This site asks a binder to cover a mixed surface: strands where arginines and a glutamate sit among tyrosines and a methionine, bordered by loops carrying histidine and more acidic residues. The binder has to bury the greasy parts without stranding the charges. The target is a DUF3024 domain-containing protein from Chloroflexota, possibly just one domain of it, and the binder is a nanobody.

Target sequence: MNPTEYLIVIKTTIVANPIIASHQITRQRSSDYDAYIRVIASFIDNSRLEIMEYARITVEDDMELTRYSYHWMDSDNNLLIRWDNAEHYPDLPNFPYHLHDGDEKNVVPGEPMNISRVLDLIAERLEK

Starting nanobody: DVQLVESGGGLVQAGGSLRVSCAASGRTDSLLYMGWFRQAPGKEREFVAAIDLLFKDTYYADSVKGRFTISRDSAKNTVYLQMNSLKPEDTAVYYCAASVRLLGSRAPRAELYDYWGQGTQVTVSS

Folding the sequences together gives this model.
Amino acid sequence: MNPTEYLIVIKTTIVANPIIASHQITRQRSSDYDAYIRVIASFIDNSRLEIMEYARITVEDDMELTRYSYHWMDSDNNLLIRWDNAEHYPDLPNFPYHLHDGDEKNVVPGEPMNISRVLDLIAERLEK
Amino acid sequence: DVQLVESGGGLVQAGGSLRVSCAASGRTDSLLYMGWFRQAPGKEREFVAAIDLLFKDTYYADSVKGRFTISRDSAKNTVYLQMNSLKPEDTAVYYCAASVRLLGSRAPRAELYDYWGQGTQVTVSS
């Protein structure tokens, strides 16, 4: 998969997801070696997700998601959950993968995320 | 570890121009955003401008749009703030800040910046 194909997969994943009421791609860029995309998605409950991904091609011609931020917020822009891999909490289990649950300072160890996993987690929470 | 050093502050008359710069050194490979905040005496620190270091997206406070321009020299790990049409209200200490996070629309949120410079004084006389 090349960087341009990676962006198509991300955009297709967003368009195909039934909990997303609307979205806007605010930035996208690809080269021979990397891809960047920023999307604001609105859900059926008026909450929003800011999706930011930076991915690079590997030596085996696969795409690696190296940096991400998935920032989920309510209609007033209050943080619900953010999943990211910023290298800011080196002492947490599973560094650098973490999430902020309800409060910027409530940092919890996480797992590697991608847009499909984040959207699945959000869908589960919206059904409750 | 990252160090940020501002320079280029000074005294300028209203309507004039000034350029401040911020040089980043140390482990700068992890930086994704750099920006400028300012603080006038007796006021809270406020956002001025920020730039995404990978894709060069820029963000501005409404009060400076059209007058200030943030830019980057990647060869020197340096960001600049070109300030035109300066007003007395622009008088403040200007702080450089940097983040290892992807900020996007959250670029104005000072608490998301990991490293801060010591500031440079900008004074606009009437």

All structures here are modelled, and every binding outcome is a prediction drawn from them rather than a measurement. Numbering is sequential along each chain, with no antibody scheme.

At the start, the binder's CDR2 lies against target R27, R29, Y36 and Y54, while CDR3 stretches from target E50 and M52 to H88 and E104. Each candidate makes one or two swaps in the reference, the best binder so far.

## Candidate 1: G104L

Binder G104, in CDR3, only grazes target R38, E50 and M52. For G104L, predicted binding is lower.

Leucine packs against all three, but contacts shift elsewhere. Binder F55 moves its backbone hydrogen bond from target R27 to R29, and binder L32 and L54 lose their packing. The added side chain probably pushes the neighbouring loops out of place.

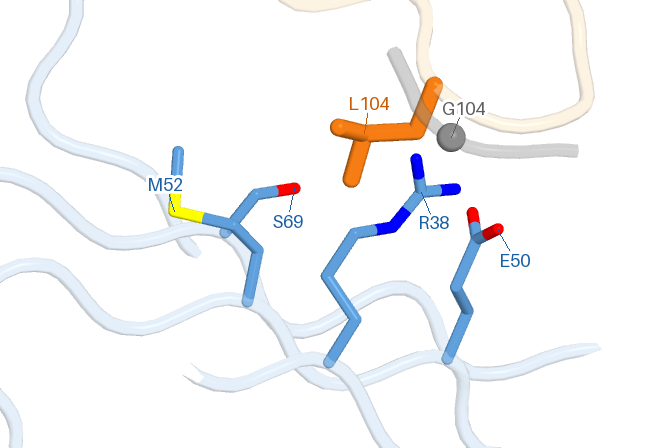
G104L beside target R38, E50, M52 and S69, with the old side chain gray, the new one orange and target residues blue. Throughout, dashed lines are the polar contacts of just the one model drawn; the text counts only contacts that most of the models share.

## Candidate 2: L103F

Binder L103, also in CDR3, lightly brushes target E50 and M52. In the modelled complex, L103F is a strongly affinity-reducing change.

No reliable binding arrangement emerges. A rigid ring may be too bulky here, though there are no contacts to check that against.

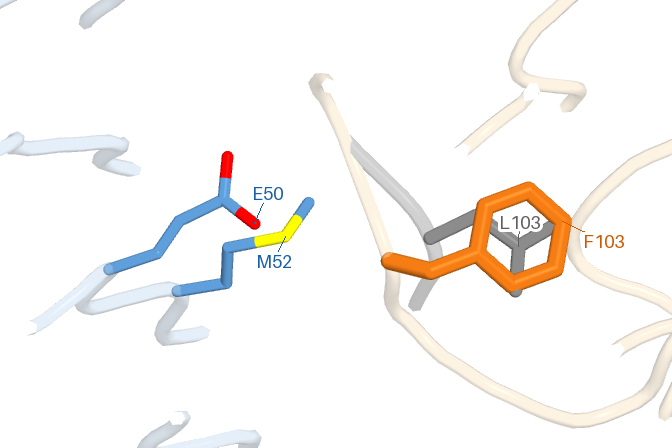
L103F with target E50 and M52.

## Candidate 3: D57F and R101W

Binder D57, in CDR2, forms a salt bridge with target R27. Binder R101, in CDR3, rests on target A86 and H88 and hydrogen-bonds to H88, but lies near the like charge of R82. The predicted effect of the pair on binding is very unfavorable.

The complex has no dependable pose. Losing the salt bridge or crowding the target loop with tryptophan could each be responsible.

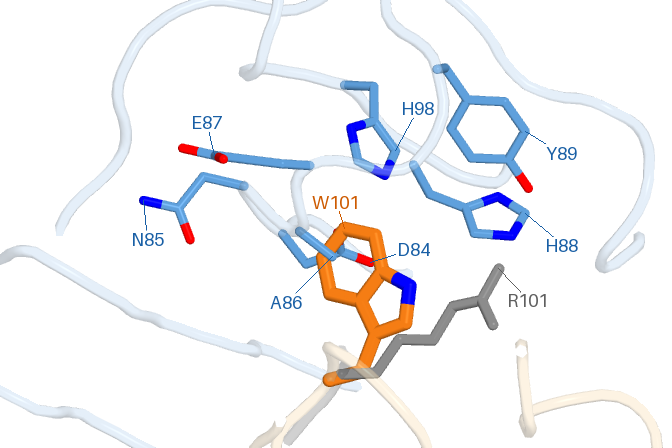
R101W laid onto the earlier design's pose, by target D84 to Y89 and H98.

## Candidate 4: R101S

This swap changes only binder R101, with its hydrogen bond to target H88 and its proximity to R82. R101S makes predicted binding stronger, and the candidate becomes the reference.

Serine hardly reaches target A86 and H88. Relief from charge repulsion and bulk seems to be worth more than the contacts given up.

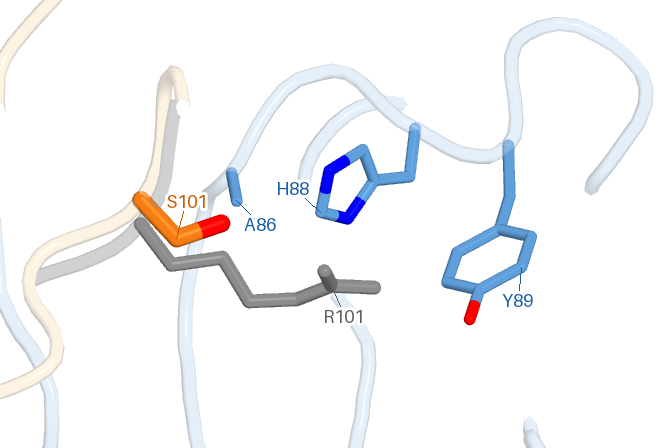
R101S with target A86, H88 and Y89.

## Candidate 5: R106Y and R109K

In CDR3, binder R106 hydrogen-bonds to target S69 and lies against H71 and R82, while binder R109 forms a salt bridge with target E104. Both are near R82's positive charge. Taken together, the swaps appear to disfavor binding in the model.

Tyrosine packs on target H71 and M73 without the S69 bond, and lysine finds no lasting partner. Either lost polar contact could explain the drop.

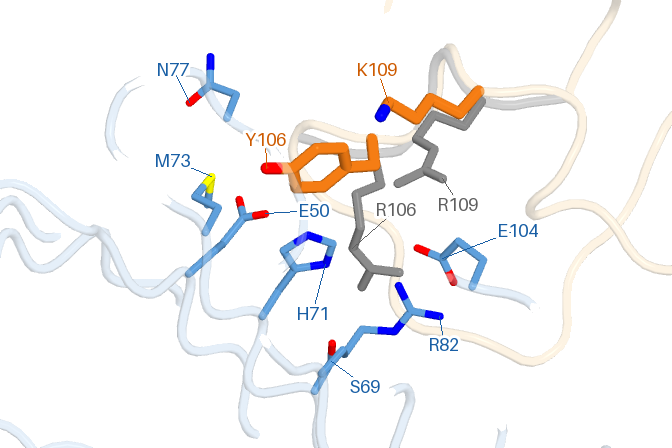
R106Y and R109K among target E50, S69, H71, M73, R82 and E104.

## Candidate 6: L32M and S105R

Binder L32, in CDR1, just reaches target R67. Binder S105, in CDR3, hydrogen-bonds to target E50 through both backbone and side chain. This variant's predicted binding is much weaker than that of the reference.

Methionine packs on R67 and binder R106 gains a salt bridge with E50, but the new arginine loses serine's bonds and approaches positively charged target R48. That makes S105R the likelier cause, although it is not tested alone.

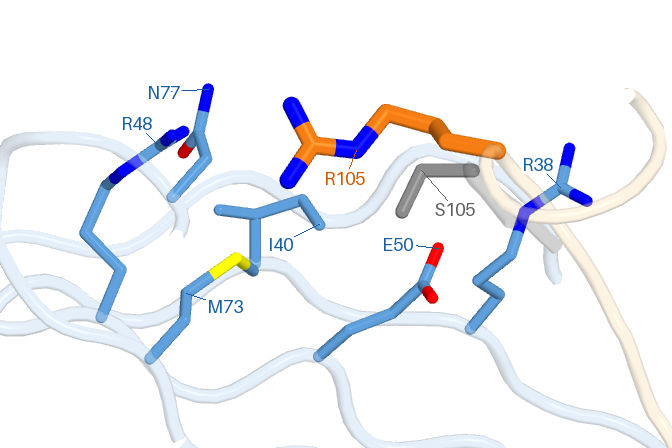
S105R near target R38, R48, E50 and M73.

## Candidate 7: L32E

Binder L32 again starts in slight contact with target R67. For L32E, computed binding is much lower.

The nanobody sits differently, with the glutamate only skimming target R29 and Y36. No salt bridge forms with R67, so a nearby arginine seems insufficient reason to add an acid.

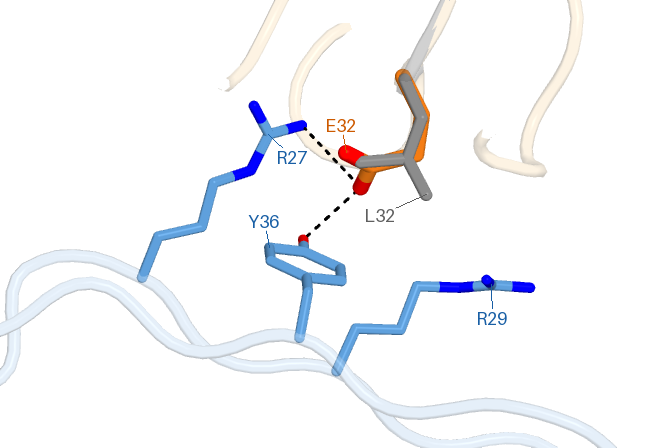
L32E with target R27, R29 and Y36, the old binder laid onto the new pose.

## Candidate 8: Y33F and L103M

Binder Y33, in CDR1, grazes target M52, and binder L103 grazes E50 and M52. The double swap is predicted to be an affinity-enhancing change, and both swaps enter the reference.

Phenylalanine has no persistent target contact, and methionine only brushes E50. These contacts do not explain the gain, and neither swap can be credited separately. Flexible methionine may fit where the ring of L103F did not.

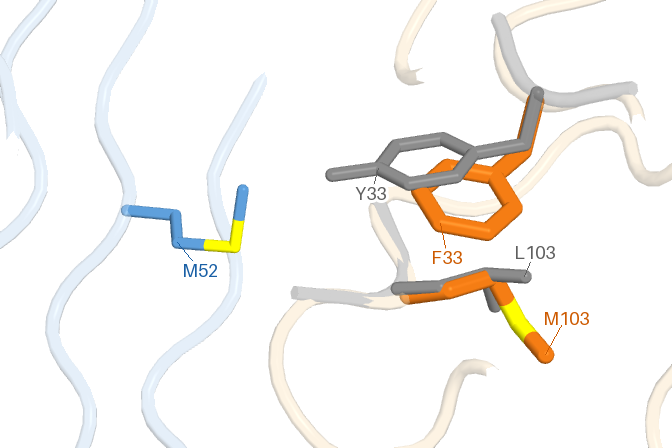
L103M and Y33F with target M52.

## Candidate 9: F55H

Binder F55, in CDR2, packs against target Y36, M52 and Y54. For F55H, the computed call on binding is strongly unfavorable.

The model cannot settle on a pose. Histidine may be a poor match because it keeps a ring's bulk while bringing polar nitrogens into a largely nonpolar patch.

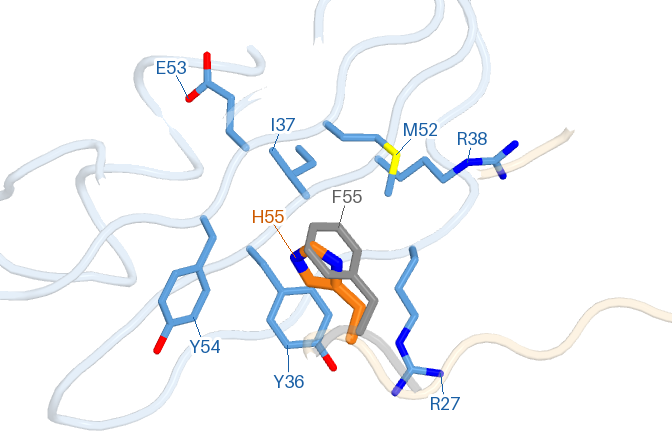
F55H laid onto the earlier design's pose, near target R27, Y36, R38, M52 and Y54.

## Candidate 10: R106Y

Binder R106, bonded to target S69 and lying against H71 and R82, is now swapped alone. R106Y makes predicted binding weaker.

The pose changes and tyrosine holds no stable contact. Together with candidate 5, this suggests that arginine's reach and hydrogen bonding outweigh the repulsion from R82 at this position.

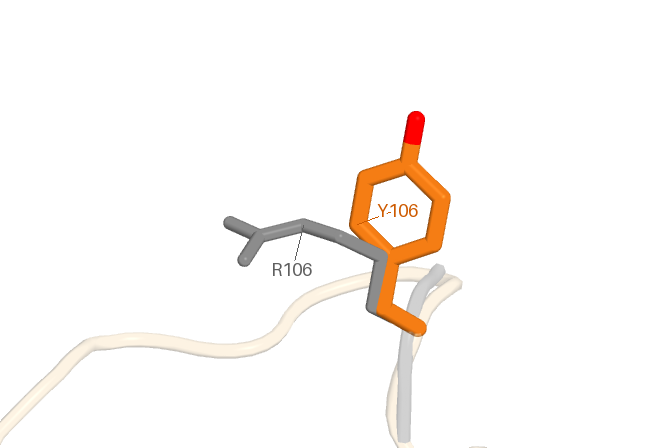
R106Y with the old binder laid onto the new pose, and no target residue close enough to draw.

## Candidate 11: F55G

This swap removes the ring that binder F55 rests on target Y36, M52 and Y54. Taken on its own, F55G appears to favor binding in the model, and it joins the reference.

The glycine backbone hydrogen-bonds to target R27. Binder D52 gains a hydrogen bond and packing with target Y36, and the backbone of binder L54 bonds to target R29, though binder D57 loses its salt bridge with R27. Without a side chain, the loop can probably settle closer to the strands, which histidine would not allow.

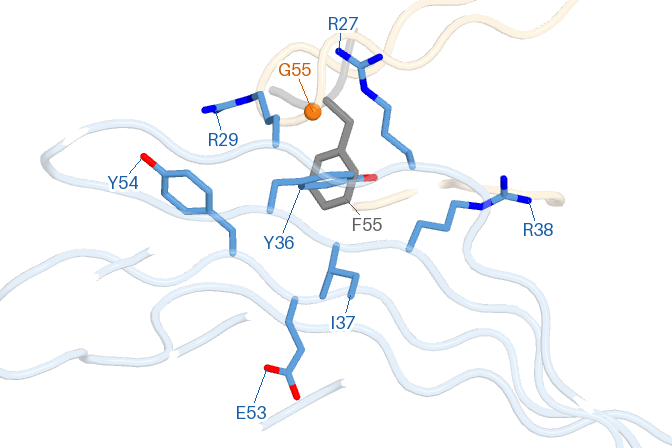
F55G among target R27, R29, Y36, R38 and Y54.

## Candidate 12: S101H

Binder S101 makes only faint contact with target A86 and H88. The S101H variant's predicted binding is weaker than that of the reference.

Histidine packs on both, but binder D114 loses its own packing on H88. The ring may displace a more useful contact, consistent with serine also outdoing arginine here.

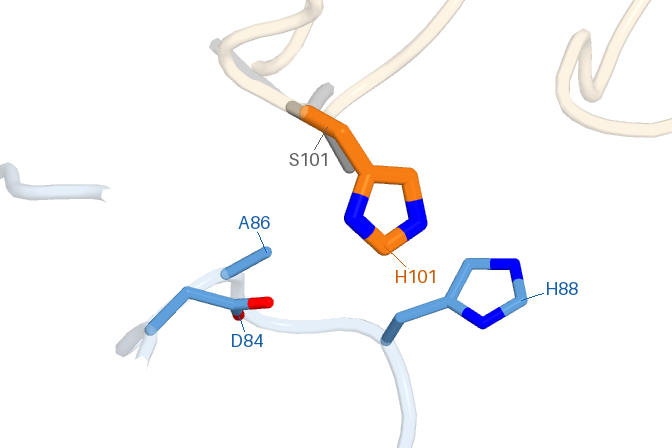
S101H with target D84, A86 and H88.

## Candidate 13: G55R

Binder G55 hydrogen-bonds to target R27 through its backbone. For G55R, predicted binding is far lower.

In an altered pose, arginine packs on target Y33 and forms a salt bridge with target D34. A long positive side chain probably cannot fit the original spot near R27 and R29, and the new contacts do not compensate.

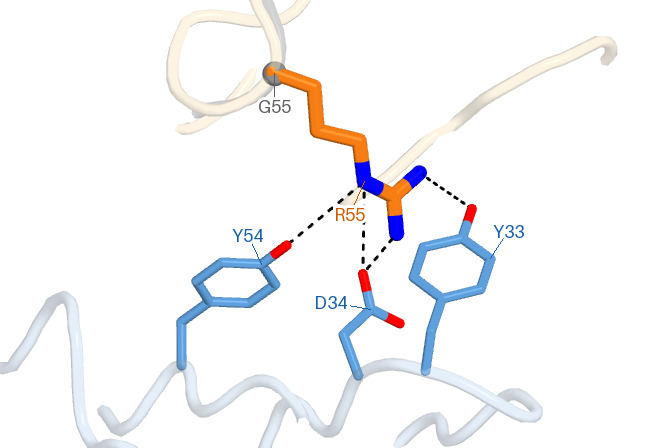
G55R with target Y33, D34 and Y54, the old binder laid onto the new pose.

## Candidate 14: L102P

Binder L102, in CDR3, nestles against target M52, R67 and Y68. In the modelled complex, L102P is an affinity-reducing change.

The binder shifts, and proline lands on target Y36 and Y54. It has less reach than leucine and constrains the backbone, either of which could unseat the loop.

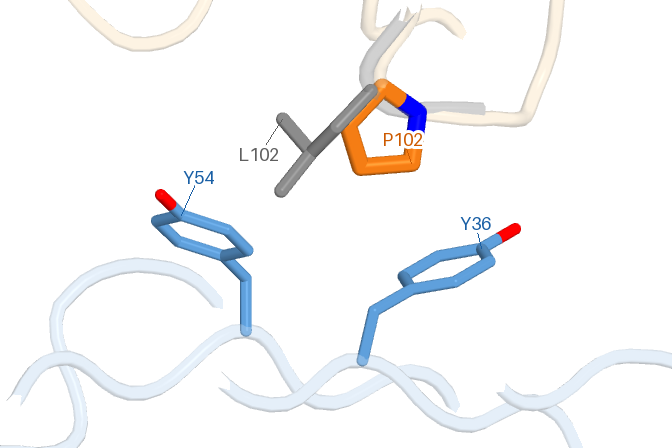
L102P with target Y36 and Y54, the old binder laid onto the new pose.

## Candidate 15: L54T

Binder L54, in CDR2, packs against target Y54 and R67, and its backbone bonds to R29. The prediction for L54T binding is very unfavorable.

Threonine keeps the backbone bond but loses the packing. This suggests that the position needs a nonpolar side chain long enough to cover the tyrosine ring and arginine stem.

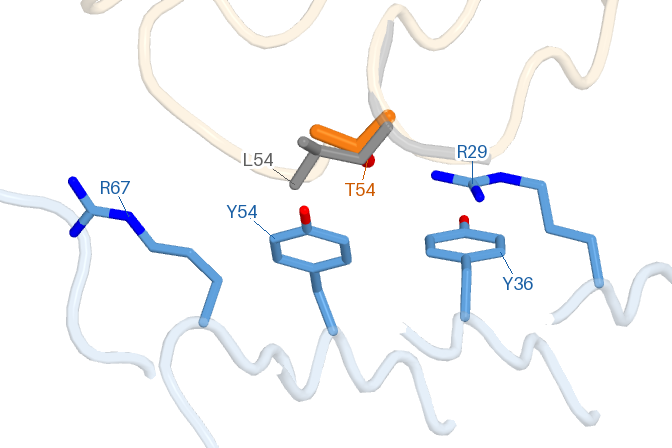
L54T among target R29, Y36, Y54 and R67.

## Candidate 16: G104N

Binder G104 sits in glancing contact with target R38, E50 and M52. G104N makes predicted binding much weaker.

No convincing pose is found. With both a polar and a nonpolar replacement faring worse, the loop likely needs glycine's small size or backbone freedom.

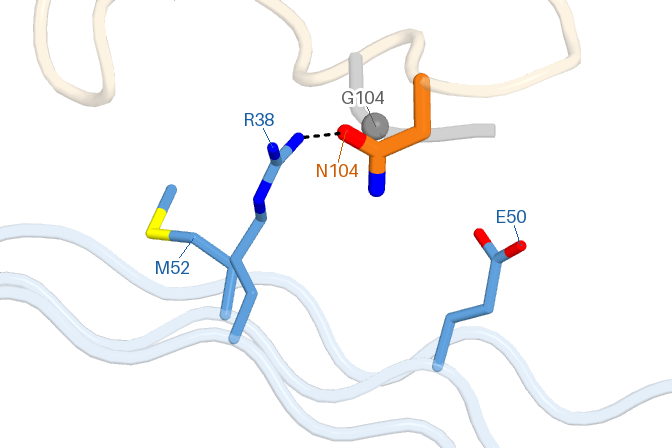
G104N with target R38, E50 and M52.

## Candidate 17: D114N

Binder D114, in CDR3, hydrogen-bonds to target H88 and packs against it. By itself, D114N appears to disfavor binding strongly in the model.

The pose becomes uncertain. Asparagine has nearly the same shape, so the negative charge probably matters, whether for engaging H88 or for holding CDR3 in place.

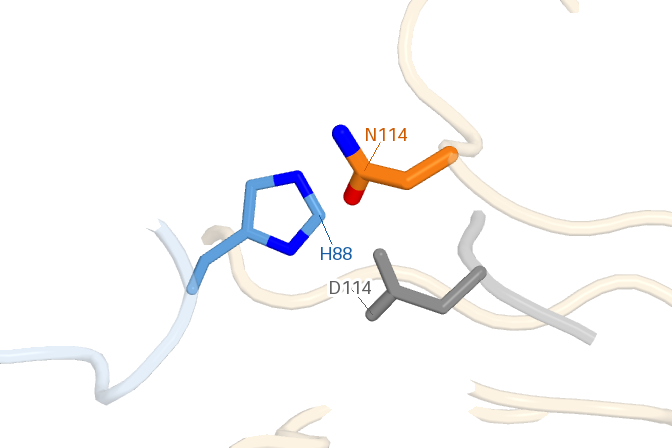
D114N with target H88.

## What the predictions favor

The best design overall is candidate 11, carrying Y33F, F55G, R101S and L103M. Its modelled interface is confident, and its predicted binding is far better than that of the starting nanobody.

Final sequence: DVQLVESGGGLVQAGGSLRVSCAASGRTDSLLFMGWFRQAPGKEREFVAAIDLLGKDTYYADSVKGRFTISRDSAKNTVYLQMNSLKPEDTAVYYCAASVSLMGSRAPRAELYDYWGQGTQVTVSS

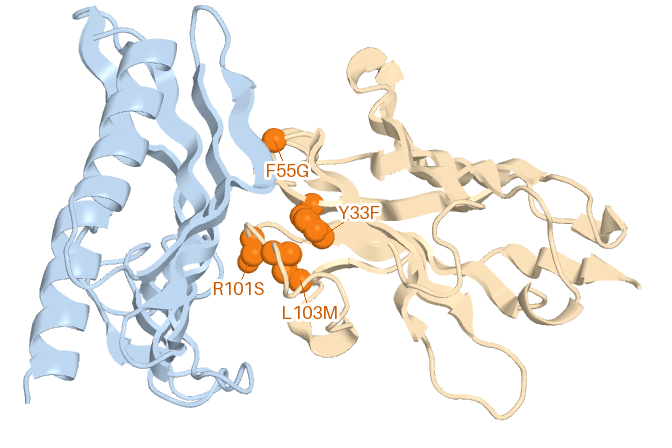
The whole final complex, with the target pale blue, the binder pale orange and side chains that differ from the start as orange spheres.

The predictions favor leucine at binder positions 54 and 102, covering the target patch of M52, Y54, R67 and Y68. Around that patch they favor keeping specific polar partners: binder S105 for target E50, R106 for S69, and a charged D114 for H88. In the final model, binder D52 also engages target Y36, and binder D57 and Y59 engage target R38, though none of these is tested alone.

Elsewhere, the predictions favor leaving room, with glycine at binder 55 and 104 and serine at 101. F33 and M103 are supported only as a pair. They disfavor bulk at those small positions, phenylalanine at 103, an acid at 32, and swaps that give up the leucine packing. Extra contacts at a swapped residue are a poor guide when the rest of the binder has to move to make them.